The starting design was a 112-residue nanobody (VHH) directed at a glutaredoxin family protein. All structures here were computed, and every verdict on binding came from a prediction of the interface rather than a measurement.

Target sequence: MADKNVTVYSTQTCPYCKMVKEFLKENGVAFKEVDVAADPKEAEALVARTGQMGVPQIDIDGDVVVGFDKDKLKKKLGL

Starting nanobody: EVQLVESGGGLVQAGGSLRLSCVASGISVDDMAVAWYRQPPGNERDWVATIDGDTINYADSVKGRFTVSRDNAKNTLYLQMNSLEPEDTATYYCWDINNFIWGQGTLVTVSS

The two are predicted to dock like this:
Amino acid sequence: MADKNVTVYSTQTCPYCKMVKEFLKENGVAFKEVDVAADPKEAEALVARTGQMGVPQIDIDGDVVVGFDKDKLKKKLGL
Amino acid sequence: EVQLVESGGGLVQAGGSLRLSCVASGISVDDMAVAWYRQPPGNERDWVATIDGDTINYADSVKGRFTVSRDNAKNTLYLQMNSLEPEDTATYYCWDINNFIWGQGTLVTVSS
């Protein structure tokens, strides 16, 4: 099974973002974090791609899950 | 229920100033990561600024002219807009990024 390229778009104060990160850690999934409130260029790029200004958003090999959708995350990660 | 209500829009001459308000209910503004966002007539939406805790960021097009602040006692976010230009004409929204909640917007029209 090839490793997935996972990026979590988050803010410092986002409770669901903390839950997503814990879910990924519990399942042994490596990920990068982008703080969209601290990095306006990344925030602009995310909105252009997904049409959503909100967190969490989880990019898995270019396929973005908006919100903490555990079922979608499991499917896309092979869990 | 979390709600955000924008106000303070209106007609202003170029070079003028305007302060927008975003009143939150059902959540403390301290727990929000708020993005100010605008949609010019007939164009795509533009990101303006964010405030998340003590971290504030601005789009390059508004740096030095716009200021975001928070009033915890009134549970309100402000967008102070100075040196307004006709290109700032748009409907302005505040969004709670953490909860995917947005208001209905307030219209700002800047005339020459």
């Amino acid at each position: 099974m090839a490793d997935k390229n996972v990026t979590v778009y988050s803010t410092q104060t986002c409770p669901y973002c903390k839950m997503v990160k814990e879910f990924l850690k519990e399942n042994g999934v490596a990920f990068k974090e982008v703080d969209v409130a601290a990095d306006p260029k990344e925030a602009e790029a995310l909105v252009a791609r997904t049409g959503q200004m909100g967190v969490p958003q989880i990019d898995i090999d270019g396929d973005v899950v908006v919100g903490f959708d555990k079922d979608k995350l499991k499917k896309k990660l092979g869990l | 229920e979390v709600q955000l209500v924008e106000s303070g829009g209106g007609l202003v001459q170029a070079g003028g100033s305007l302060r927008l308000s975003c009143v939150a209910s059902g959540i403390s503004v301290d727990d929000m990561a708020v993005a100010w966002y605008r949609q010019p007539p007939g164009n795509e939406r533009d990101w303006v600024a964010t405030i998340d805790g003590d971290t504030i960021n601005y789009a390059d097009s508004v740096k030095g002219r716009f200021t975001v602040s928070r009033d915890n006692a009134k549970n309100t976010l402000y967008l102070q807009m100075n040196s307004l230009e006709p290109e700032d004409t748009a409907t302005y929204y505040c969004w709670d990024i953490n909860n995917f909640i947005w208001g209905q917007g307030t219209l700002v029209t800047v005339s020459s």

Numbering runs sequentially along each chain, not by an antibody scheme. Residues belong to the nanobody unless marked as the target's.

The nanobody sat mainly on the target's loops. Its CDR2 lay along target Ala37 and Ala38 and reached target Gln12 and Thr13, while Ala33 in CDR1 touched target Thr11. CDR3 covered target Met53 to Val55, with Asn98 hydrogen-bonding to target Thr11 and Thr13. Framework Trp47 rested against target Pro40. Each variant was built on the best design so far, the incumbent, and compared with it.

## Variant 1

Two mutations came together: alanine 59 to aspartate and tryptophan 95 to phenylalanine. Ala59 had no lasting contact, and Trp95 lay against target Met53. The pair came out ahead in the prediction and became the incumbent. Asp59 formed a salt bridge with target Lys41, Phe95 reached both target Met53 and Gly54, and Trp102 joined in at that methionine. Either mutation could have supplied the gain.

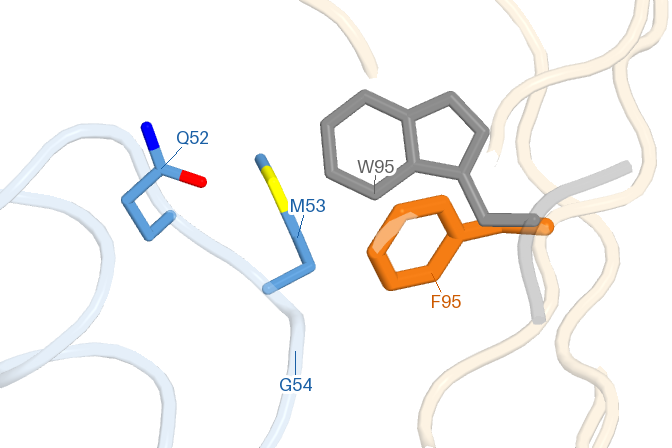
Tryptophan 95 to phenylalanine near target Gln52, Met53 and Gly54, with the old side chain gray, the new one orange and target residues blue. Dashes in these pictures mark polar contacts in a single prediction; the text goes by what most predictions agree on, which may be fewer bonds.

## Variant 2

Phenylalanine 95, which covered target Met53 and Gly54, was changed to methionine. The calculation disfavored this. Met95 kept only target Met53, suggesting that a flexible chain covered the flat surface at the glycine less well than a ring.

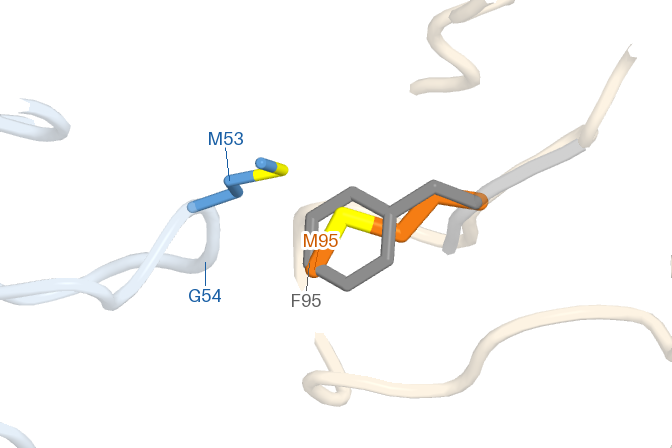
Phenylalanine 95 to methionine, with target Met53 and Gly54.

## Variant 3

Alanine 33 to tyrosine altered the CDR1 contact with target Thr11. The result was a large predicted loss, and the nanobody could not be placed reliably. There was probably too little room for a ring.

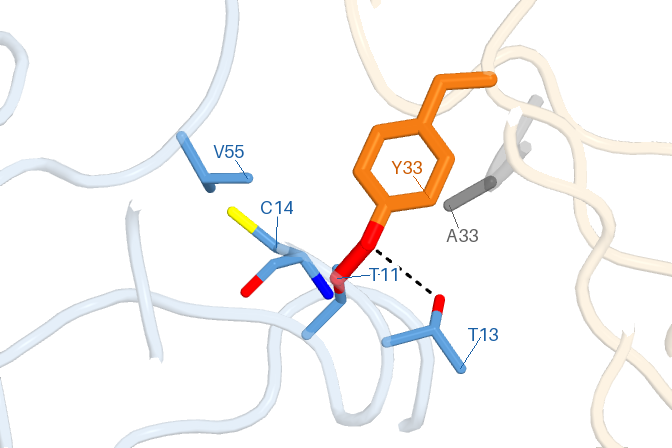
Alanine 33 to tyrosine, with target Thr11, Thr13, Cys14 and Val55.

## Variant 4

Alanine 33 to asparagine was combined with threonine 50 to arginine, at residues touching target Thr11 and Ala37 respectively. The variant fell far behind in the prediction, with no trustworthy binding geometry. Both side chains grew, so crowding at either was plausible.

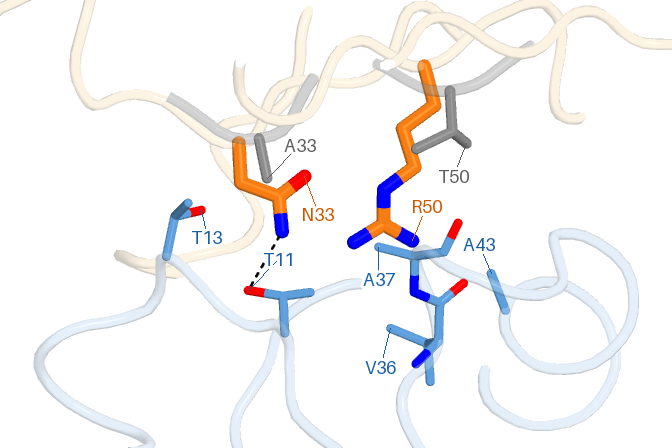
Threonine 50 to arginine and alanine 33 to asparagine, with target Thr11, Thr13, Val36, Ala37 and Ala43.

## Variant 5

Threonine 55, resting on target Ala38, was mutated to isoleucine. This was predicted to bind better and was carried forward. Ile55 spanned target Ala37 as well as Ala38, and their methyl groups likely suited a larger, wholly nonpolar partner.

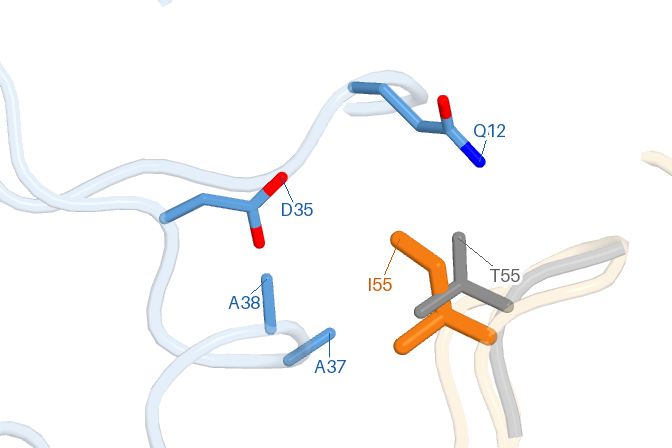
Threonine 55 to isoleucine, with target Gln12, Asp35, Ala37 and Ala38.

## Variant 6

Asparagine 57 to isoleucine replaced a residue that hydrogen-bonded to the backbone of target Ala37 and touched target Pro40. The calculation strongly disfavored it and left the arrangement uncertain. Isoleucine's side chain cannot hydrogen-bond, which may have removed an anchor for CDR2.

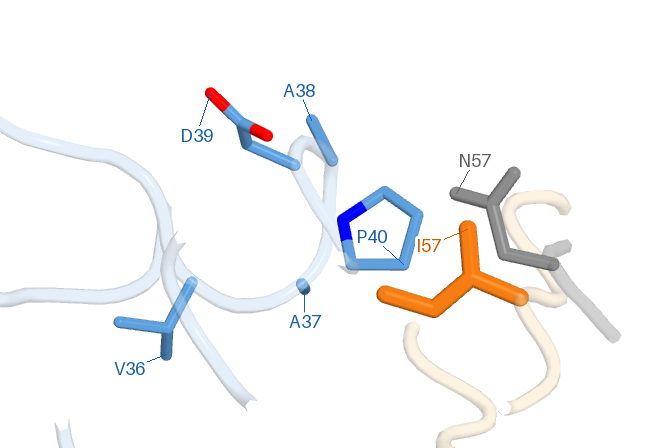
Asparagine 57 to isoleucine, with target Val36 through Pro40.

## Variant 7

Aspartate 59 was changed to arginine. In the incumbent, the aspartate sat near the like charge of target Glu44 and no longer showed its salt bridge. The mutation brought a predicted gain and was kept. Arg59 found no consistent partner, so relief of repulsion was a likelier explanation than a new bond.

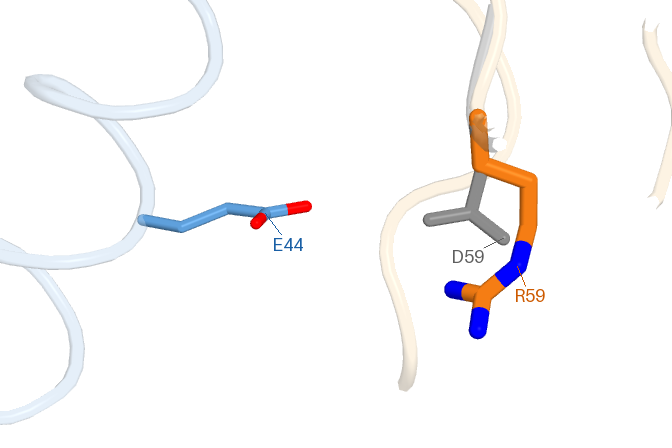
Aspartate 59 to arginine, with target Glu44.

## Variant 8

Threonine 50 to glycine came with isoleucine 55 to valine. Both old residues touched target Ala37, and Ile55 also met target Ala38. The pair was expected to hurt badly, and no convincing complex emerged. Trimming both may have left the alanine patch poorly covered.

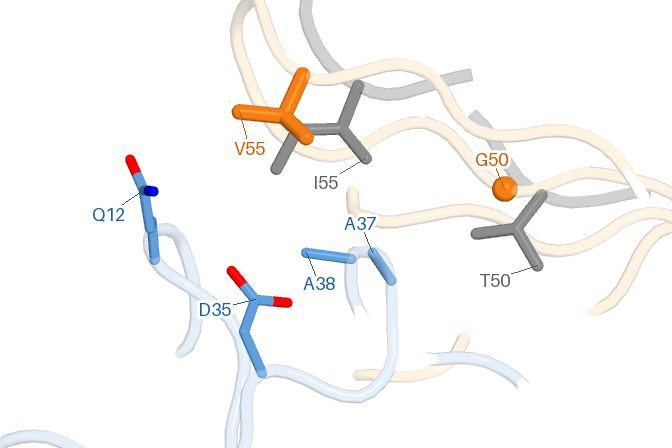
Isoleucine 55 to valine and threonine 50 to glycine, with target Gln12, Asp35, Ala37 and Ala38.

## Variant 9

This variant joined phenylalanine 95 to tryptophan with isoleucine 97 to threonine. Phe95 covered target Met53 and Gly54, while Ile97 lay over target Gly54 and Val55 and bonded to the valine backbone to backbone. Predicted binding was far worse, with no dependable placement. Threonine offered less nonpolar surface, but its effect could not be separated from the tryptophan's.

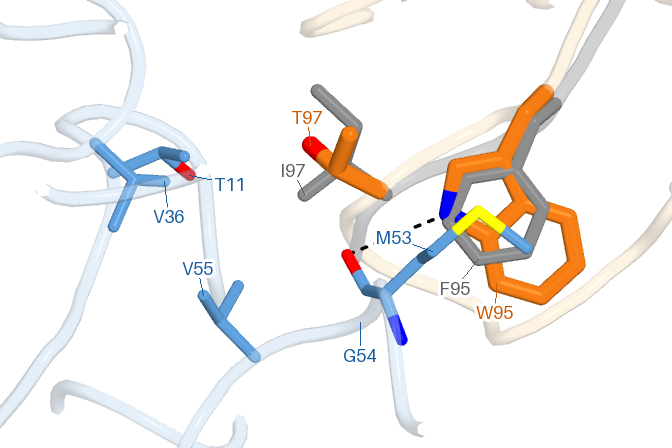
Isoleucine 97 to threonine and phenylalanine 95 to tryptophan, with target Thr11, Val36, Met53, Gly54 and Val55.

## Variant 10

Phenylalanine 95 to tryptophan was then made alone, over target Met53 and Gly54. It came out far behind in the prediction. Trp95 held only the methionine, and Trp102 lost its contact there. New contacts from Ala35, Tyr37 and Trp47 to target Met53, Val47 and Glu44, respectively, suggested that the bigger ring had shifted the nanobody.

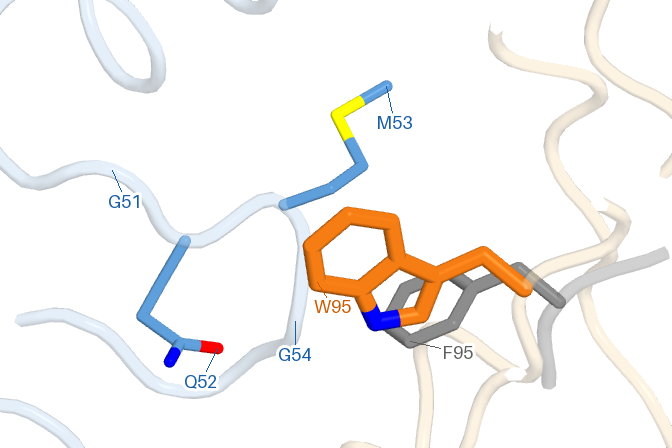
Phenylalanine 95 to tryptophan, with target Gly51 through Gly54.

## Variant 11

Alanine 33 to leucine was paired with aspartate 52 to asparagine. Ala33 touched target Thr11, and Asp52 hydrogen-bonded to target Thr13, touched target Ala37 and sat near target Asp35. A large predicted loss followed, with the binding mode unresolved. Removing a like charge did not rescue the pair; leucine's bulk or altered hydrogen bonding could have been responsible.

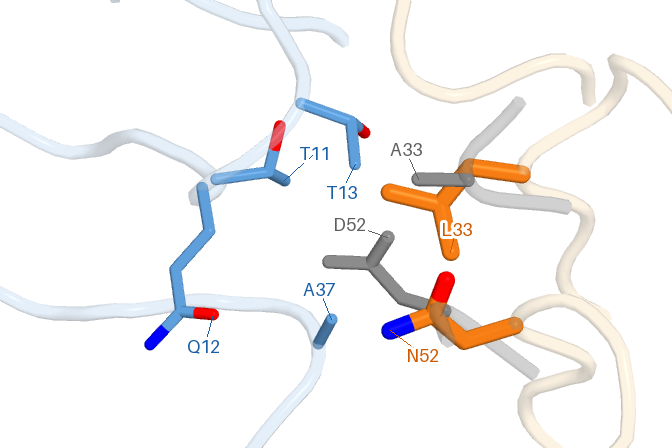
Aspartate 52 to asparagine and alanine 33 to leucine, with target Thr11, Gln12, Thr13 and Ala37.

## Variant 12

Aspartate 52, the hydrogen-bond partner of target Thr13, was mutated by itself to threonine. The calculation heavily disfavored the variant and could not position it with confidence. The carboxylate's reach and geometry apparently mattered more than any repulsion from target Asp35.

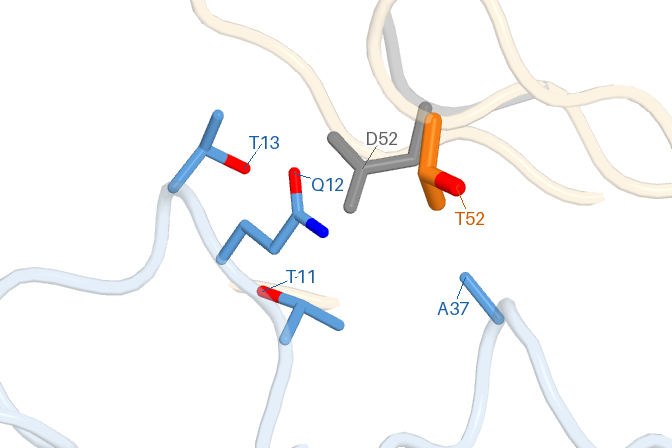
Aspartate 52 to threonine, laid onto the earlier design's pose, with target Thr11, Gln12, Thr13 and Ala37.

## Variant 13

Phenylalanine 100 to leucine changed the residue lying across target Gly54, Val55 and Val66. This was predicted to bind much worse, and no reliable fit was found. Nonpolar character alone seemed insufficient for a patch that a broad ring had covered.

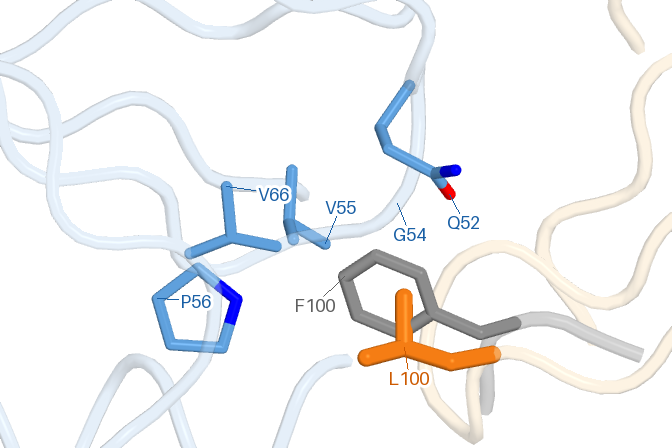
Phenylalanine 100 to leucine, with target Gln52, Gly54, Val55, Pro56 and Val66.

## Variant 14

Threonine 50 to isoleucine, beside target Ala37, accompanied phenylalanine 95 to tryptophan, over target Met53 and Gly54. The prediction put the pair far behind. Ile50 kept its contact, but Trp95 only grazed target Gln52, Ile97 lost its packing with target Val55 and Trp102 left target Met53. Gains elsewhere, including a salt bridge from Arg59 to target Glu44, did not compensate. Tryptophan alone had already caused a large predicted loss, so isoleucine's effect remained unknown.

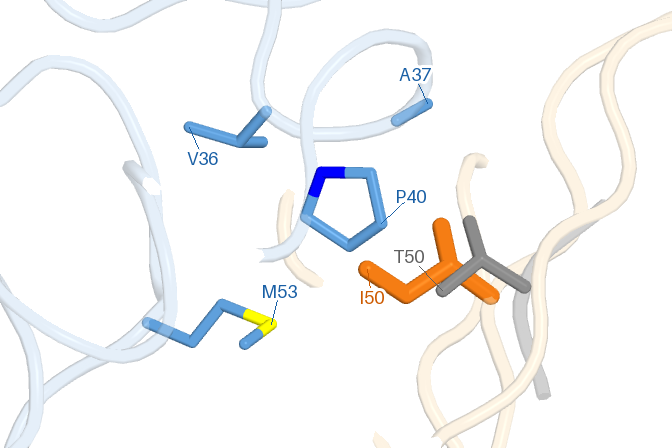
Threonine 50 to isoleucine, with target Val36, Ala37, Pro40 and Met53.

## Variant 15

Aspartate 52 to histidine again altered the residue bonded to target Thr13 and near target Ala37 and Asp35. It was expected to hurt greatly. Yet His52 kept the hydrogen bond and touched target Gln12, Thr13 and Ala37, while Trp47 gained target Glu44. The contacts did not explain the result.

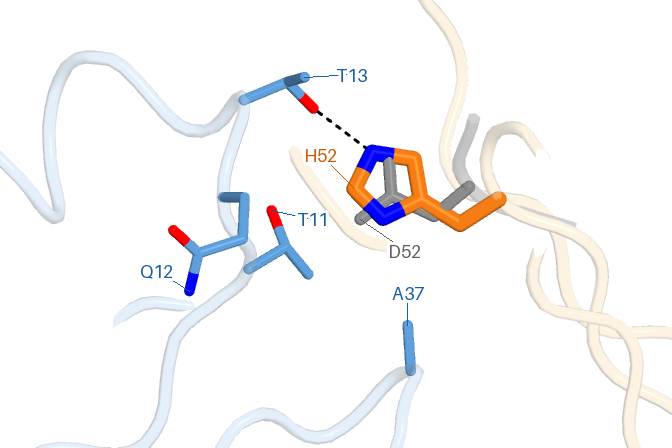
Aspartate 52 to histidine, with target Thr11, Gln12, Thr13 and Ala37.

## Variant 16

Glycine 53, which had no regular contact with the target, was changed to leucine. The calculation favored this variant, making it the incumbent. Leu53 settled against target Gln12 and Thr13, and Asp52 added close contact with that threonine. The new side chain probably filled unused space beside the loop.

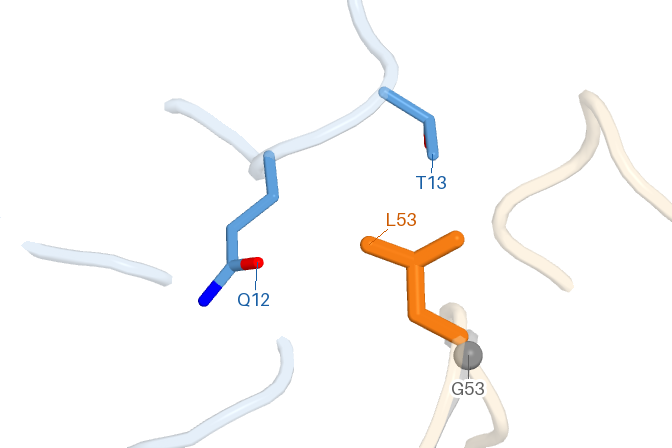
Glycine 53 to leucine, with target Gln12 and Thr13.

## Variant 17

Phenylalanine 100 to alanine removed the ring over target Gly54, Val55 and Val66. The predicted loss was large. Ala100 merely brushed the glycine and reached neither valine, which, as with leucine, pointed to a need for broad coverage.

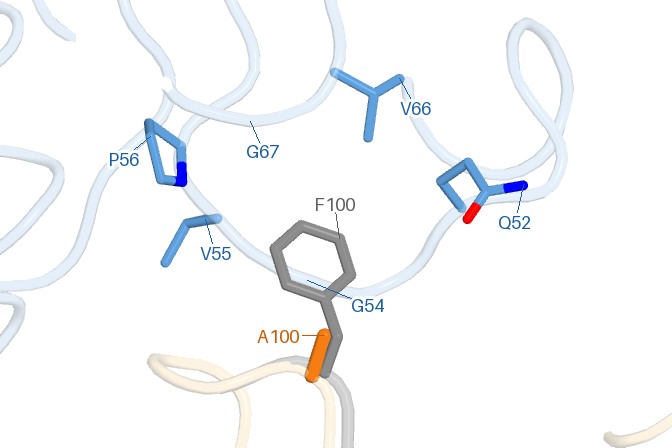
Phenylalanine 100 to alanine, with target Gln52, Gly54, Val55, Pro56, Val66 and Gly67.

## Variant 18

Threonine 50, set against target Ala37, was mutated to asparagine. Binding was predicted to be far worse. Asn50 traded that packing for a hydrogen bond to the alanine's backbone, apparently a poor substitute for a close nonpolar fit.

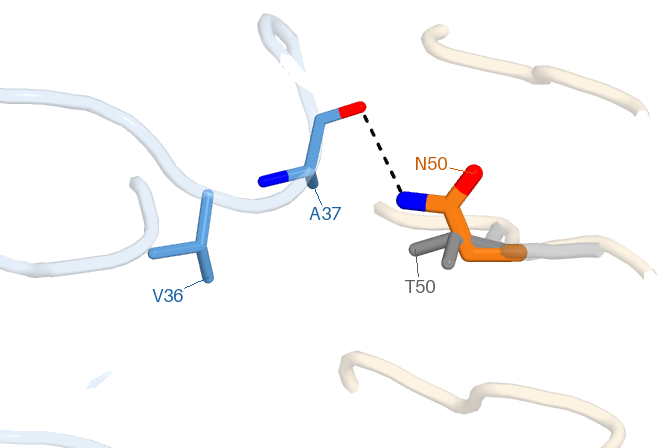
Threonine 50 to asparagine, with target Val36 and Ala37.

## Variant 19

Threonine 50 to serine took a methyl group from the same contact with target Ala37. This was strongly disfavored by the calculation. Ser50 kept the hydroxyl but scarcely reached the alanine, implicating threonine's methyl in the fit.

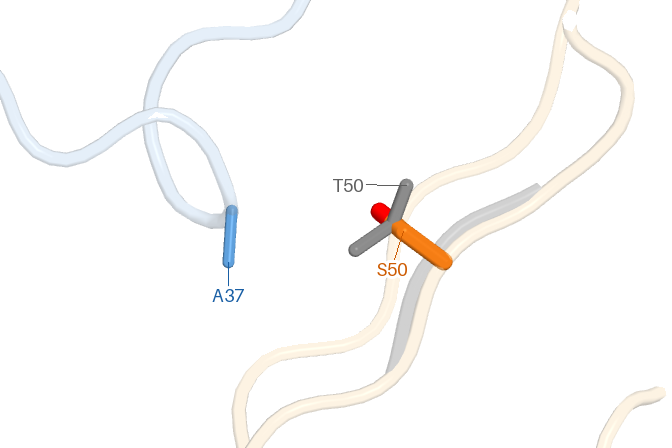
Threonine 50 to serine, with target Ala37.

## The final design

Variant 16 was the best overall. It differed from the start by glycine 53 to leucine, threonine 55 to isoleucine, alanine 59 to arginine and tryptophan 95 to phenylalanine. It was predicted to bind far better than the start, with a confidently modelled interface.

Final nanobody: EVQLVESGGGLVQAGGSLRLSCVASGISVDDMAVAWYRQPPGNERDWVATIDLDIINYRDSVKGRFTVSRDNAKNTLYLQMNSLEPEDTATYYCFDINNFIWGQGTLVTVSS

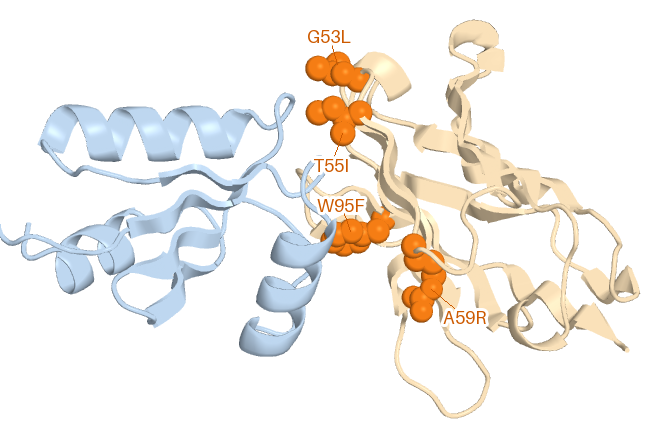
The whole final complex, with the target pale blue, the nanobody pale orange and the side chains that differ from the start as orange spheres.

## What the target wanted

The predictions favored phenylalanine at both 95 and 100, covering target Met53 to Val55 and Val66. Tryptophan or methionine at 95, and leucine or alanine at 100, came out behind. Ile97 and Asn98 also carried this part of the interface, although neither was tested alone.

In CDR2, the predictions favored Thr50 against target Ala37, Asn57 bonded to that alanine's backbone, and Asp52 bonded to target Thr13 despite the nearby like charge. Larger nonpolar side chains were expected to help at 53 and 55, and arginine was preferred to aspartate at 59, near target Glu44. The changes to avoid were bulk at 33 and the replacements tried at 50, 52 and 57, even where these kept or added a hydrogen bond.